How does a small protein grip a surface where aromatic rings sit among positive charges? This site on acylphosphatase from Synchytrium mixes phenylalanine, tyrosine and histidine with lysine and arginine, so a binder must cover the rings without stranding polar groups away from water. All structures and binding verdicts here come from computation, with no experiment behind them.

The target sequence: METASSSSSSSSSANASTKPLWTVSYQIHGKVQGVFFRKYTCHKGQTLGINGYVKNHDNGWVEGIAQGPKSQVEAFKKWISSEGSPKSRIDSFHWSNEGLIDKLEHQAFSIKD

The starting minibinder, 91 residues long: WSISEKILEALEKALKKAEPEKKLKVLKHAKYIVADFEKGDDDDEGGSEGETYEMMISMVKMVVKDFLPDDQAKKVNAALDEVLKEAKEQQ

Predicted complex (target, then binder):
């Protein structure tokens, strides 16, 4: 006997009694290596209470993932795309894989090599 | 004697009137920052010792701004500026 819990088209936010979570992947281009950018980003993520990571790319940019409450991820996006560390220069930035998620995929905010 | 200990000492004193929860958060993150810098720096920096101290203090100021009202942050930042000045004179 099949349970016909036929999908009531509602994808989802309806069955979360938890706060919605946001994710974004990012790339930041410019003078962003050799200027403490990863350390600043890691500590900024931790003070905002978001999870994810930051790493240097061999070609000179910085990239990673930020996940958490949408307002905090948006604050992170604004900071990393316009301020960064004091000696950095941000020339361009890109967002990808951005949207709602059901649960955090990272336990903390960390620096990756 | 180290700049790390002076930073934490200055924060303890300047945060006496801060809400206890906010004081603990600032101290927690400041401890992480100073430990990061004390670990050694084959990370991305190429500057002088004084430049490293400036970046360390700047990062602690970022934490202070994130958790404290502007008037309290201003007083804490002044105390941190005095630590930086003293550290540069120690050479």
């Amino acid at each position: 006997m099949e349970t016909a819990s036929s999908s009531s088209s509602s994808s989802s936010s309806a069955n979360a009694s938890t706060k919605p979570l946001w994710t974004v992947s990012y790339q930041i281009h410019g003078k962003v290596q050799g200027v403490f950018f990863r350390k600043y980003t890691c500590h900024k993520g931790q003070t905002l209470g978001i999870n994810g990571y930051v790493k240097n790319h061999d070609n000179g940019w910085v990239e990673g993932i930020a996940q958490g409450p949408k307002s905090q991820v948006e604050a992170f996006k604004k900071w990393i795309s316009s301020e960064g560390s004091p000696k950095s220069r941000i020339d361009s930035f890109h967002w990808s894989n951005e949207g709602l998620i059901d649960k955090l995929e990272h336990q903390a905010f960390s620096i990756k090599d | 004697w180290s700049i790390s200990e002076k930073i934490l000492e200055a924060l303890e004193k300047a945060l006496k009137k801060a809400e206890p929860e906010k004081k603990l958060k600032v101290l927690k993150h400041a401890k992480y920052i100073v430990a990061d810098f004390e670990k050694g720096d084959d990370d991305d920096e190429g500057g002088s010792e004084g430049e490293t101290y400036e970046m360390m203090i700047s990062m602690v100021k970022m934490v202070v701004k994130d958790f404290l009202p502007d008037d309290q942050a201003k007083k804490v930042n002044a105390a941190l500026d005095e630590v930086l000045k003293e550290a540069k004179e120690q050479q």

The binder faces the site with helix 2, helix 3 and the loop between them.

## Variant 1

On binder helix 2, Y32 rests against target H43 and F37 against target F36 and K39, while loop residue D43 forms a salt bridge with that lysine. Where does Y32F+F37H+D43L stand relative to the starting design?

Behind it, in predicted binding. H37 has no lasting contact, and F32 and L43 only graze the target. Losing both ring packing and a charge pair probably hurts.

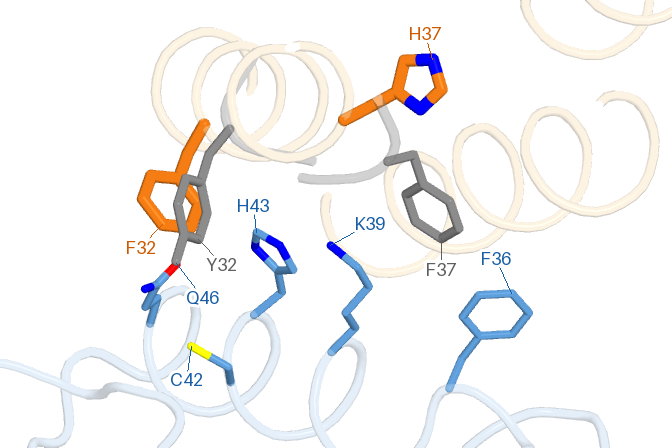
Y32F and F37H near target F36, K39 and H43, with old side chains gray, new ones orange and target residues blue. Throughout, dashed lines are the polar contacts of just the one model drawn; a bond that most other predictions lack is treated as absent in the text.

## Variant 2

On binder helix 3, S58 hydrogen-bonds to target Y40, and M59 lies across target K39, Y40 and H43. Does S58P+M59E weaken or strengthen the association?

It is predicted to weaken it. P58 meets target P86 instead of Y40, and E59 hydrogen-bonds to target H43 but leaves K39. Proline may strain the helix, and a partly buried carboxylate may be costly.

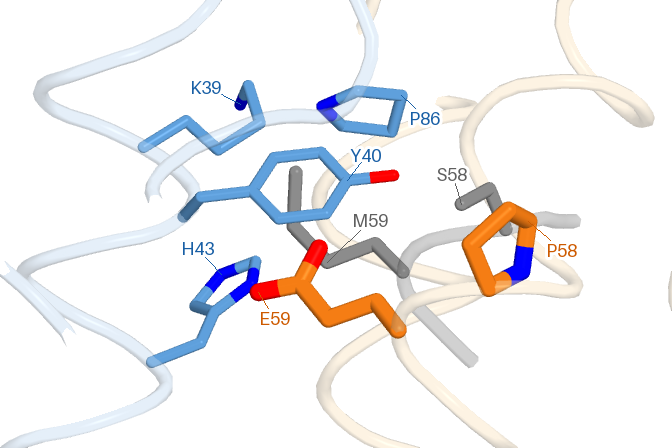
S58P and M59E beside target K39, Y40, H43 and P86.

## Variant 3

Binder F37 covers target F36 and K39, loop residue D44 touches target G34 and pairs with R38, and E51 on helix 3 pairs with target K87. Would F37Y+D44E+E51P outcompete the current lead?

No, it would be expected to lose. Y37 keeps only target K39, E44 finds no stable partner, and P51 leans on target F36. The two missing salt bridges are a plausible cause.

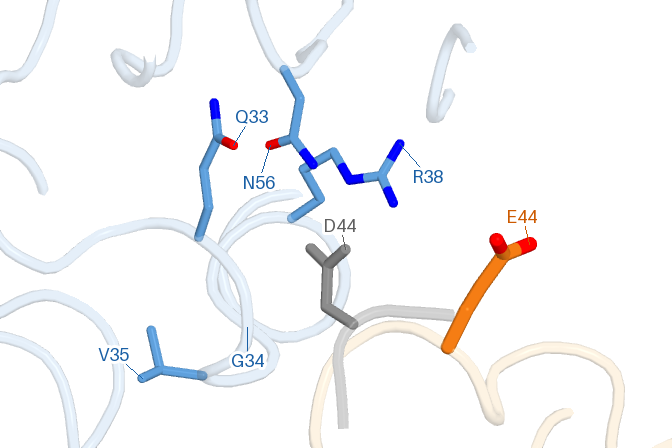
D44E near target G34, V35 and R38.

## Variant 4

Binder D43 pairs with target K39, which binder M59 also touches, along with target Y40 and H43. Is it true that D43N+M59F changes binding very little?

False; predicted binding deteriorates sharply. N43 loses the salt bridge. F59 keeps methionine's partners, but binder M62 comes off target Y40, suggesting that the rigid ring crowds its neighbor.

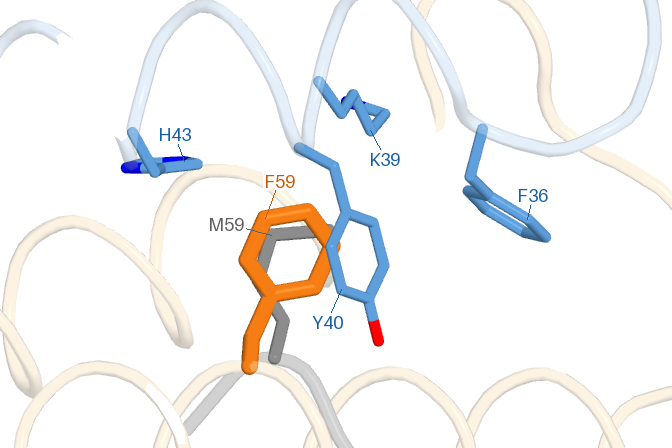
M59F among target F36, K39, Y40 and H43.

## Variant 5

M55, on binder helix 3, touches target F36, Y40, P86 and K87, with a backbone hydrogen bond to Y40. Is M55N an improvement over the current lead?

Yes, a large predicted improvement, and it is carried forward. N55 gives up target P86 and K87 but keeps both rings and adds a hydrogen bond to Y40. A short amide that partners the tyrosine seems worth more here than methionine's broader reach.

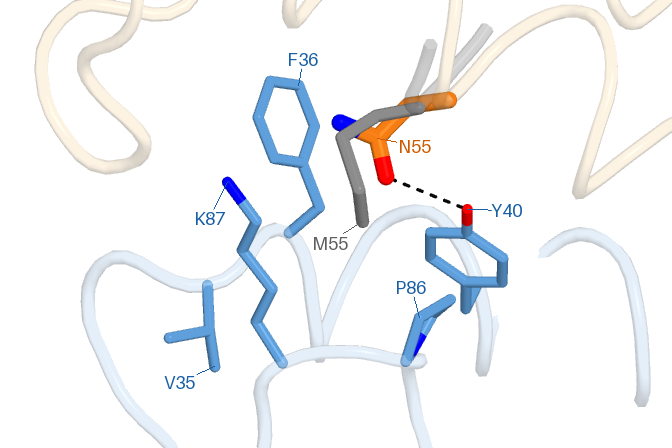
M55N with target F36, Y40, P86 and K87.

## Variant 6

Binder F37 sits against target F36 and K39, and F67 on helix 3 against target T47. Hypothetically, would F37E+F67K make binding worse or better?

Much worse, by prediction. E37 forms a salt bridge with target K39 but abandons F36, while K67 hydrogen-bonds to the backbone of target T47. The new polar links apparently cannot repay the removal of two hydrophobic rings.

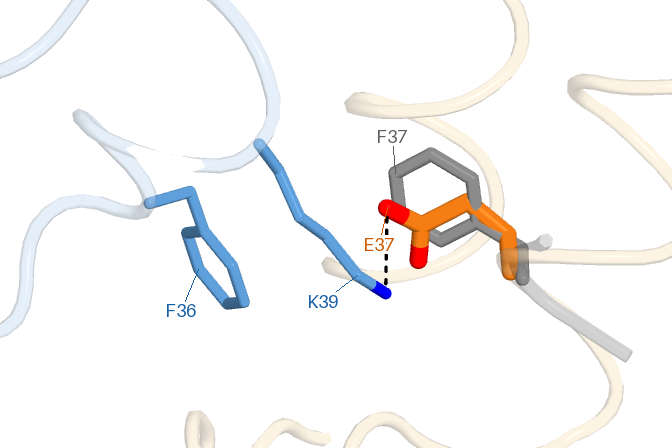
F37E beside target F36 and K39.

## Variant 7

In the current lead, D43 has no stable contact, while M59 still spans target K39, Y40 and H43. Where does D43E+M59I stand against that lead?

Ahead in modelled binding, so both mutations stay. E43 is likewise unengaged, and I59 touches the same three residues. The contacts do not explain the gain, though isoleucine has less flexibility to lose on binding than methionine.

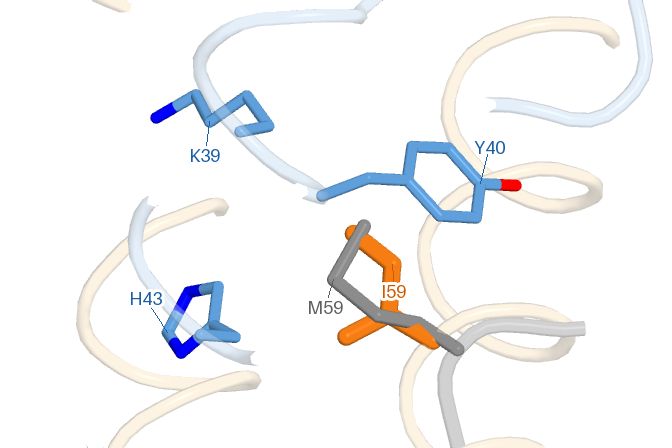
M59I against target K39, Y40 and H43.

## Variant 8

On binder helix 2, I33 touches target H43, and D36 both hydrogen-bonds to that histidine and pairs with target K39. Binder K17 sits in a loop, out of contact. Does K17G+I33V+D36Q weaken or strengthen the association?

The prediction is that it weakens it. V33 loses contact, and Q36 merely rests on target K39. Binder Y32 gains target C42 and F109, but helix 3 lets go of target K44 and W79. Removing aspartate's polar links may let the binder shift.

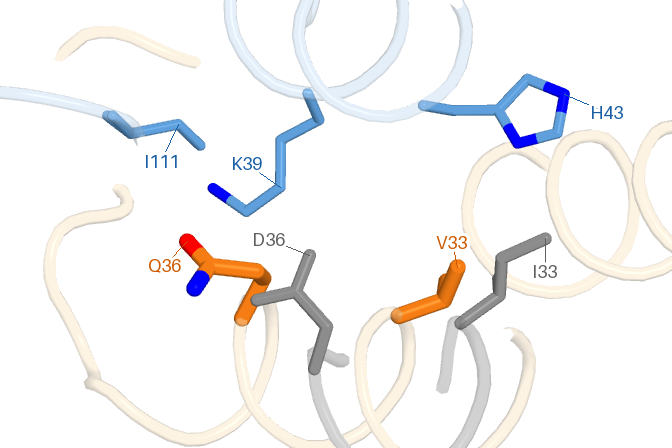
D36Q and I33V near target K39, H43 and I111.

## Variant 9

Binder D44 forms a salt bridge with target R38, and binder S58 touches and hydrogen-bonds to target Y40. Would D44W+S58R outcompete the current lead?

No, it is predicted to lose. W44 settles against target F36 and K39, and R58 touches target Y40 without the hydrogen bond. Removing an acid and adding a base probably suits this positively charged site poorly.

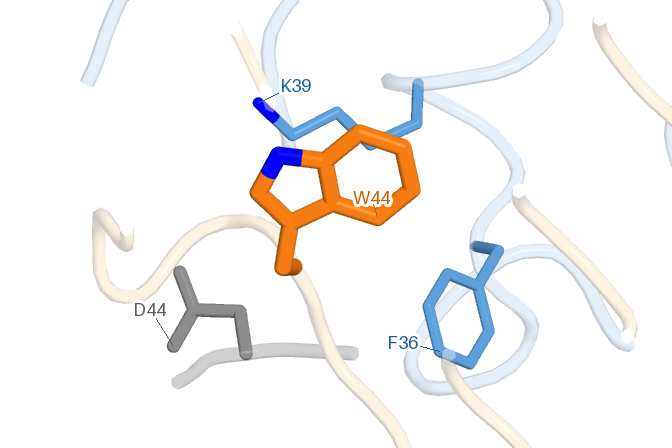
D44W near target F36 and K39, with the old binder overlaid on the new pose.

## Variant 10

Binder D36 holds target K39 through a salt bridge and target H43 through a hydrogen bond. Is it true that D36L changes binding very little?

False; computed binding deteriorates. L36 nestles against target K39, C42 and I111 but can make neither polar link. This lone mutation suggests that extra hydrophobic contact is a poor exchange for the carboxylate.

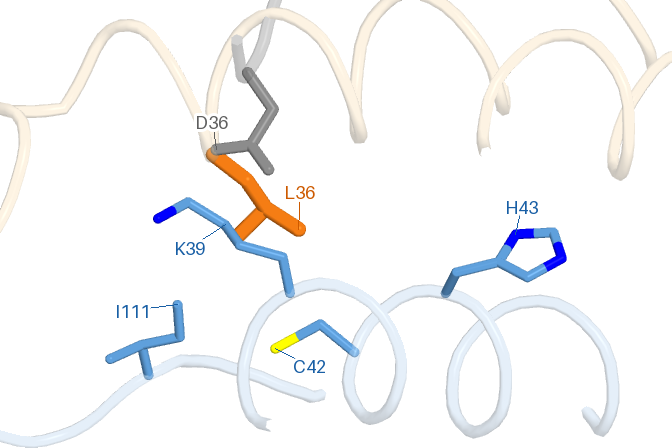
D36L among target K39, C42, H43 and I111.

## Variant 11

Binder F37 contacts target F36 and K39, while the hydroxyl of binder S58 bonds to target Y40. Is F37Y+S58V an improvement?

No, it is a long step backward in predicted binding. Y37 again misses target F36, V58 cannot make serine's hydrogen bond, and binder D36 and I59 lose their packing against target K39. Both replacements may be too bulky for their places.

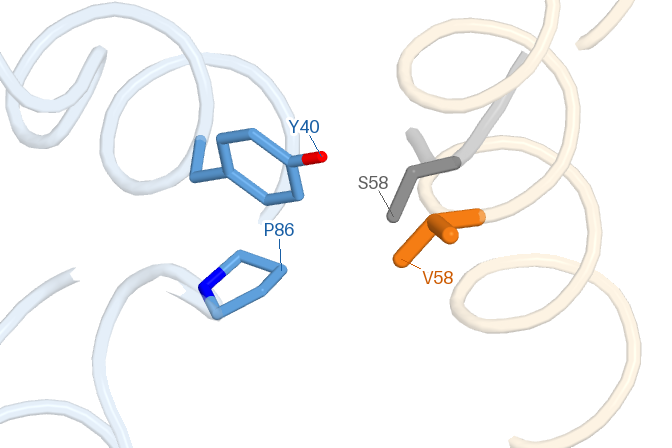
S58V beside target Y40 and P86.

## Variant 12

T52, on binder helix 3, only brushes target F36, whereas binder F37 lies against both that ring and target K39. Would F37Q+T52M make binding worse or better?

Far worse, as modelled. Q37 retains only target K39, and M52 makes no lasting contact. Uncovering part of target F36 is the likely cost, although neither mutation is tested alone.

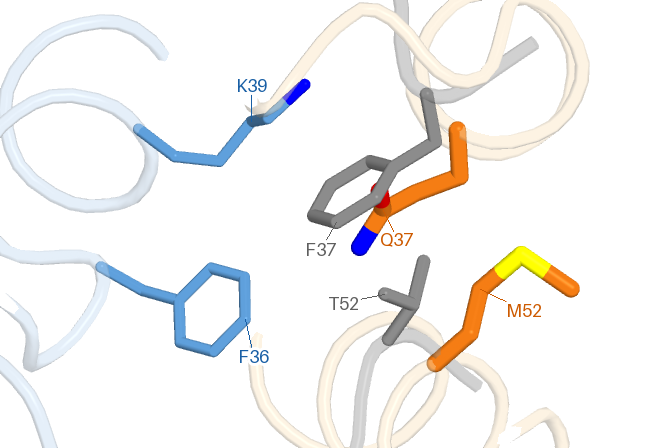
F37Q and T52M near target F36 and K39.

## Variant 13

In the binder loop, D44 and E45 both pair with target R38. E45 also hydrogen-bonds to the target backbone at V35 and F36 and leans on F36, which binder G46 skims. Where does D44F+E45Q+G46V stand relative to the current lead?

It is predicted to fall behind. F44 reaches target F36 and K39, but Q45 and V46 are disengaged. The loop probably needs an acid as an anchor, and perhaps glycine's flexibility too.

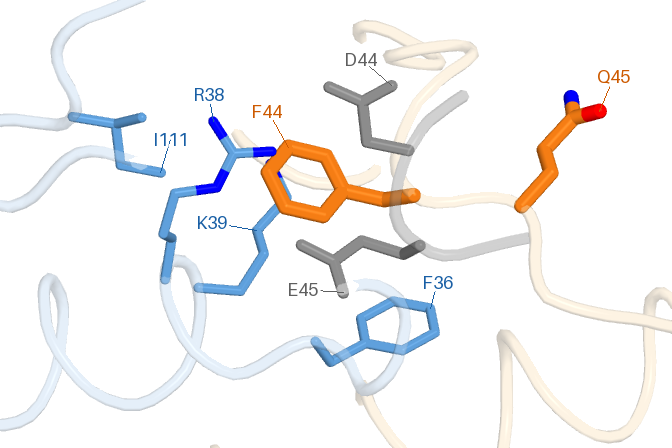
D44F and E45Q near target F36, R38 and K39, with the old binder overlaid on the new pose.

## Variant 14

Binder I33 touches target H43, binder S58 hydrogen-bonds to target Y40, and E89 on binder helix 4 has no stable contact. Does I33V+S58G+E89A weaken or strengthen the association?

It is predicted to strengthen it, and all three mutations carry forward. V33 keeps target H43, G58 only grazes target Y40, and A89 stays uninvolved. Binder M62 and D66 gain packing against target Y40 and T47, respectively. Smaller side chains may let helix 3 settle closer, but no single mutation can take the credit.

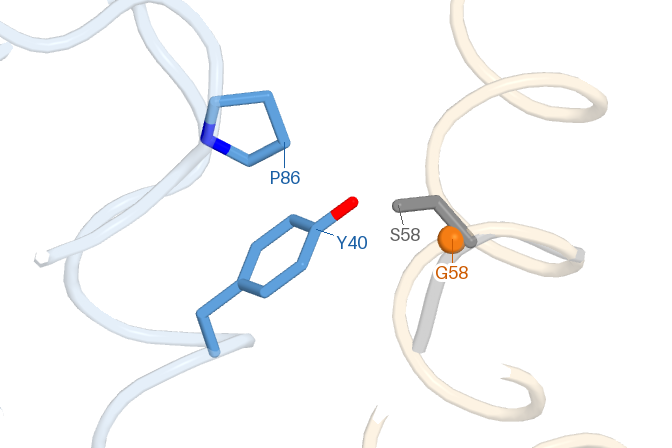
S58G beside target Y40 and P86.

## Variant 15

In the binder loop, D41 pairs with target K39 and D44 is now unengaged. On helix 3, M62 reaches target Y40, H43, K44 and W79. Would D41S+D44T+M62F outcompete the current lead?

No, it is expected to lose heavily. S41 drops the salt bridge, T44 just brushes target G34, and F62 misses target H43. The lost charge and a ring less adaptable than methionine could both contribute.

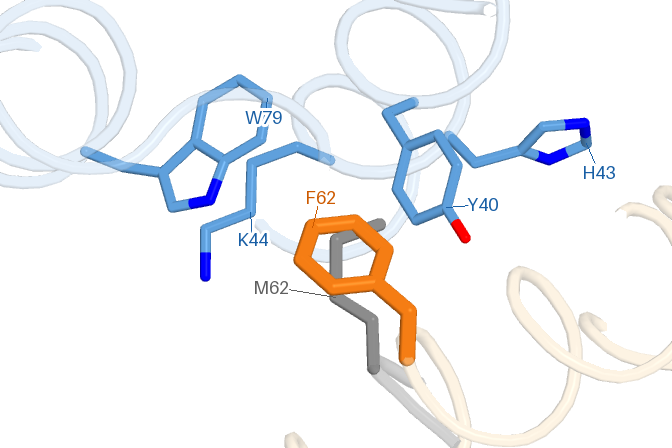
M62F among target Y40, H43, K44 and W79.

## Variant 16

Binder D36 and D41 both pair with target K39, D36 also bonds to target H43, and binder D44 has no regular partner. Is it true that D36I+D41N+D44E changes binding very little?

False; modelled binding deteriorates greatly. I36 rests on target K39 and C42, N41 makes only glancing contacts, and E44 gains a salt bridge with target R38. That gain seemingly cannot offset stripping two acids from around the lysine.

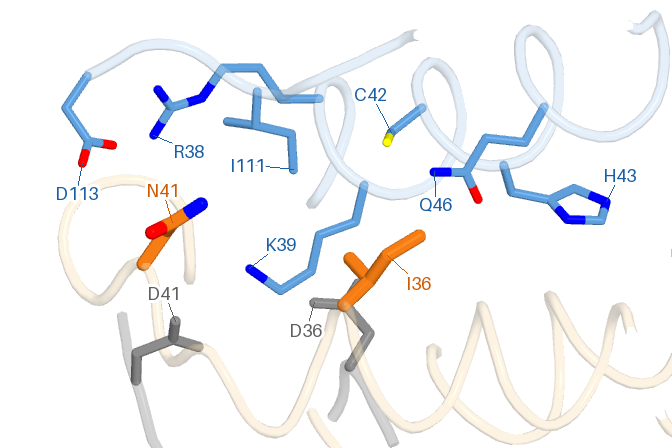
D36I and D41N near target R38, K39, C42 and H43.

## Variant 17

Binder D44 remains free of lasting contacts, while binder M62 fits among target Y40, H43, K44 and W79. Is D44T+M62Y an improvement?

No, it is a predicted step backward. Y62 hydrogen-bonds to target E83 but leaves H43 and K44. T44 hardly meets the target, and binder E45 loses its salt bridge with target R38. Again, a ring at position 62 appears to fit less well than a flexible chain.

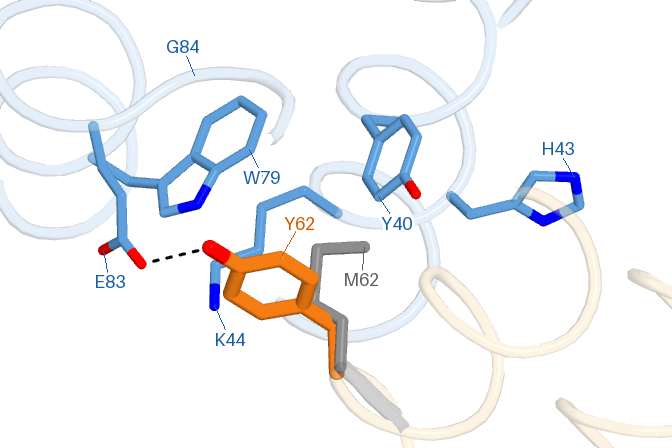
M62Y with target Y40, H43, K44, W79 and E83.

## Variant 18

Binder F37 covers target F36 and K39, and binder I59 covers target K39, Y40 and H43. Would F37L+I59V make binding worse or better?

Worse, according to the prediction. L37 keeps both partners, but V59 falls short of target K39, and binder N55 loses its packing against target Y40. The smaller pair probably underfills the interface.

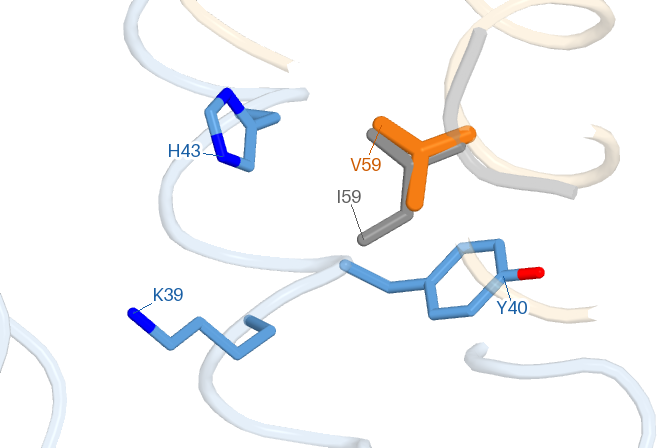
I59V beside target K39, Y40 and H43.

## Which design comes out best?

The best design carries I33V+D43E+M55N+S58G+M59I+E89A, accumulated from variants 5, 7 and 14. Its predicted binding is far better than that of the start, and its interface is modelled with confidence. In this complex, binder E43 joins E45 in pairing with target R38.

Its sequence: WSISEKILEALEKALKKAEPEKKLKVLKHAKYVVADFEKGDDEDEGGSEGETYENMIGIVKMVVKDFLPDDQAKKVNAALDEVLKEAKAQQ

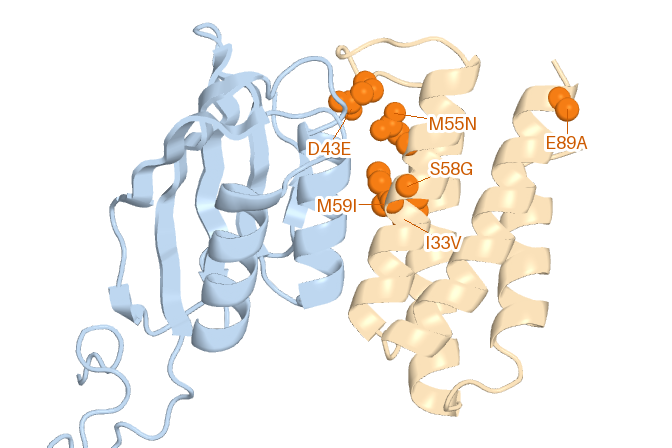
The whole final complex, with the target pale blue, the binder pale orange and side chains that differ from the start as orange spheres.

## What does this target want from a binder?

Around target F36, Y40 and H43, the predictions favor closely fitted side chains. The clearest case is binder N55, whose small amide hydrogen-bonds to target Y40 and brings a large predicted gain on its own. Hydrophobic cover comes from the binder's aromatic F37, branched I59 and flexible M62, with V33 also meeting the histidine and very little bulk at position 58. These latter preferences are less certain, since they rest on combined mutations.

Around the positive charges, the predictions favor acids: binder D36 linking target K39 and H43, binder D41 on the same lysine, binder E43 and E45 at target R38, and binder D66 at target K44. Binder H29 and F67 cover the edge at target T47.

The predictions discourage replacing binder F37, even with tyrosine or leucine, and trading the binder's paired acids for neutral or greasy groups. Variants with rings at binder position 59 or 62, glutamate or valine at 59, or proline, arginine or valine at 58 also fall behind. A new contact is best judged by what it displaces.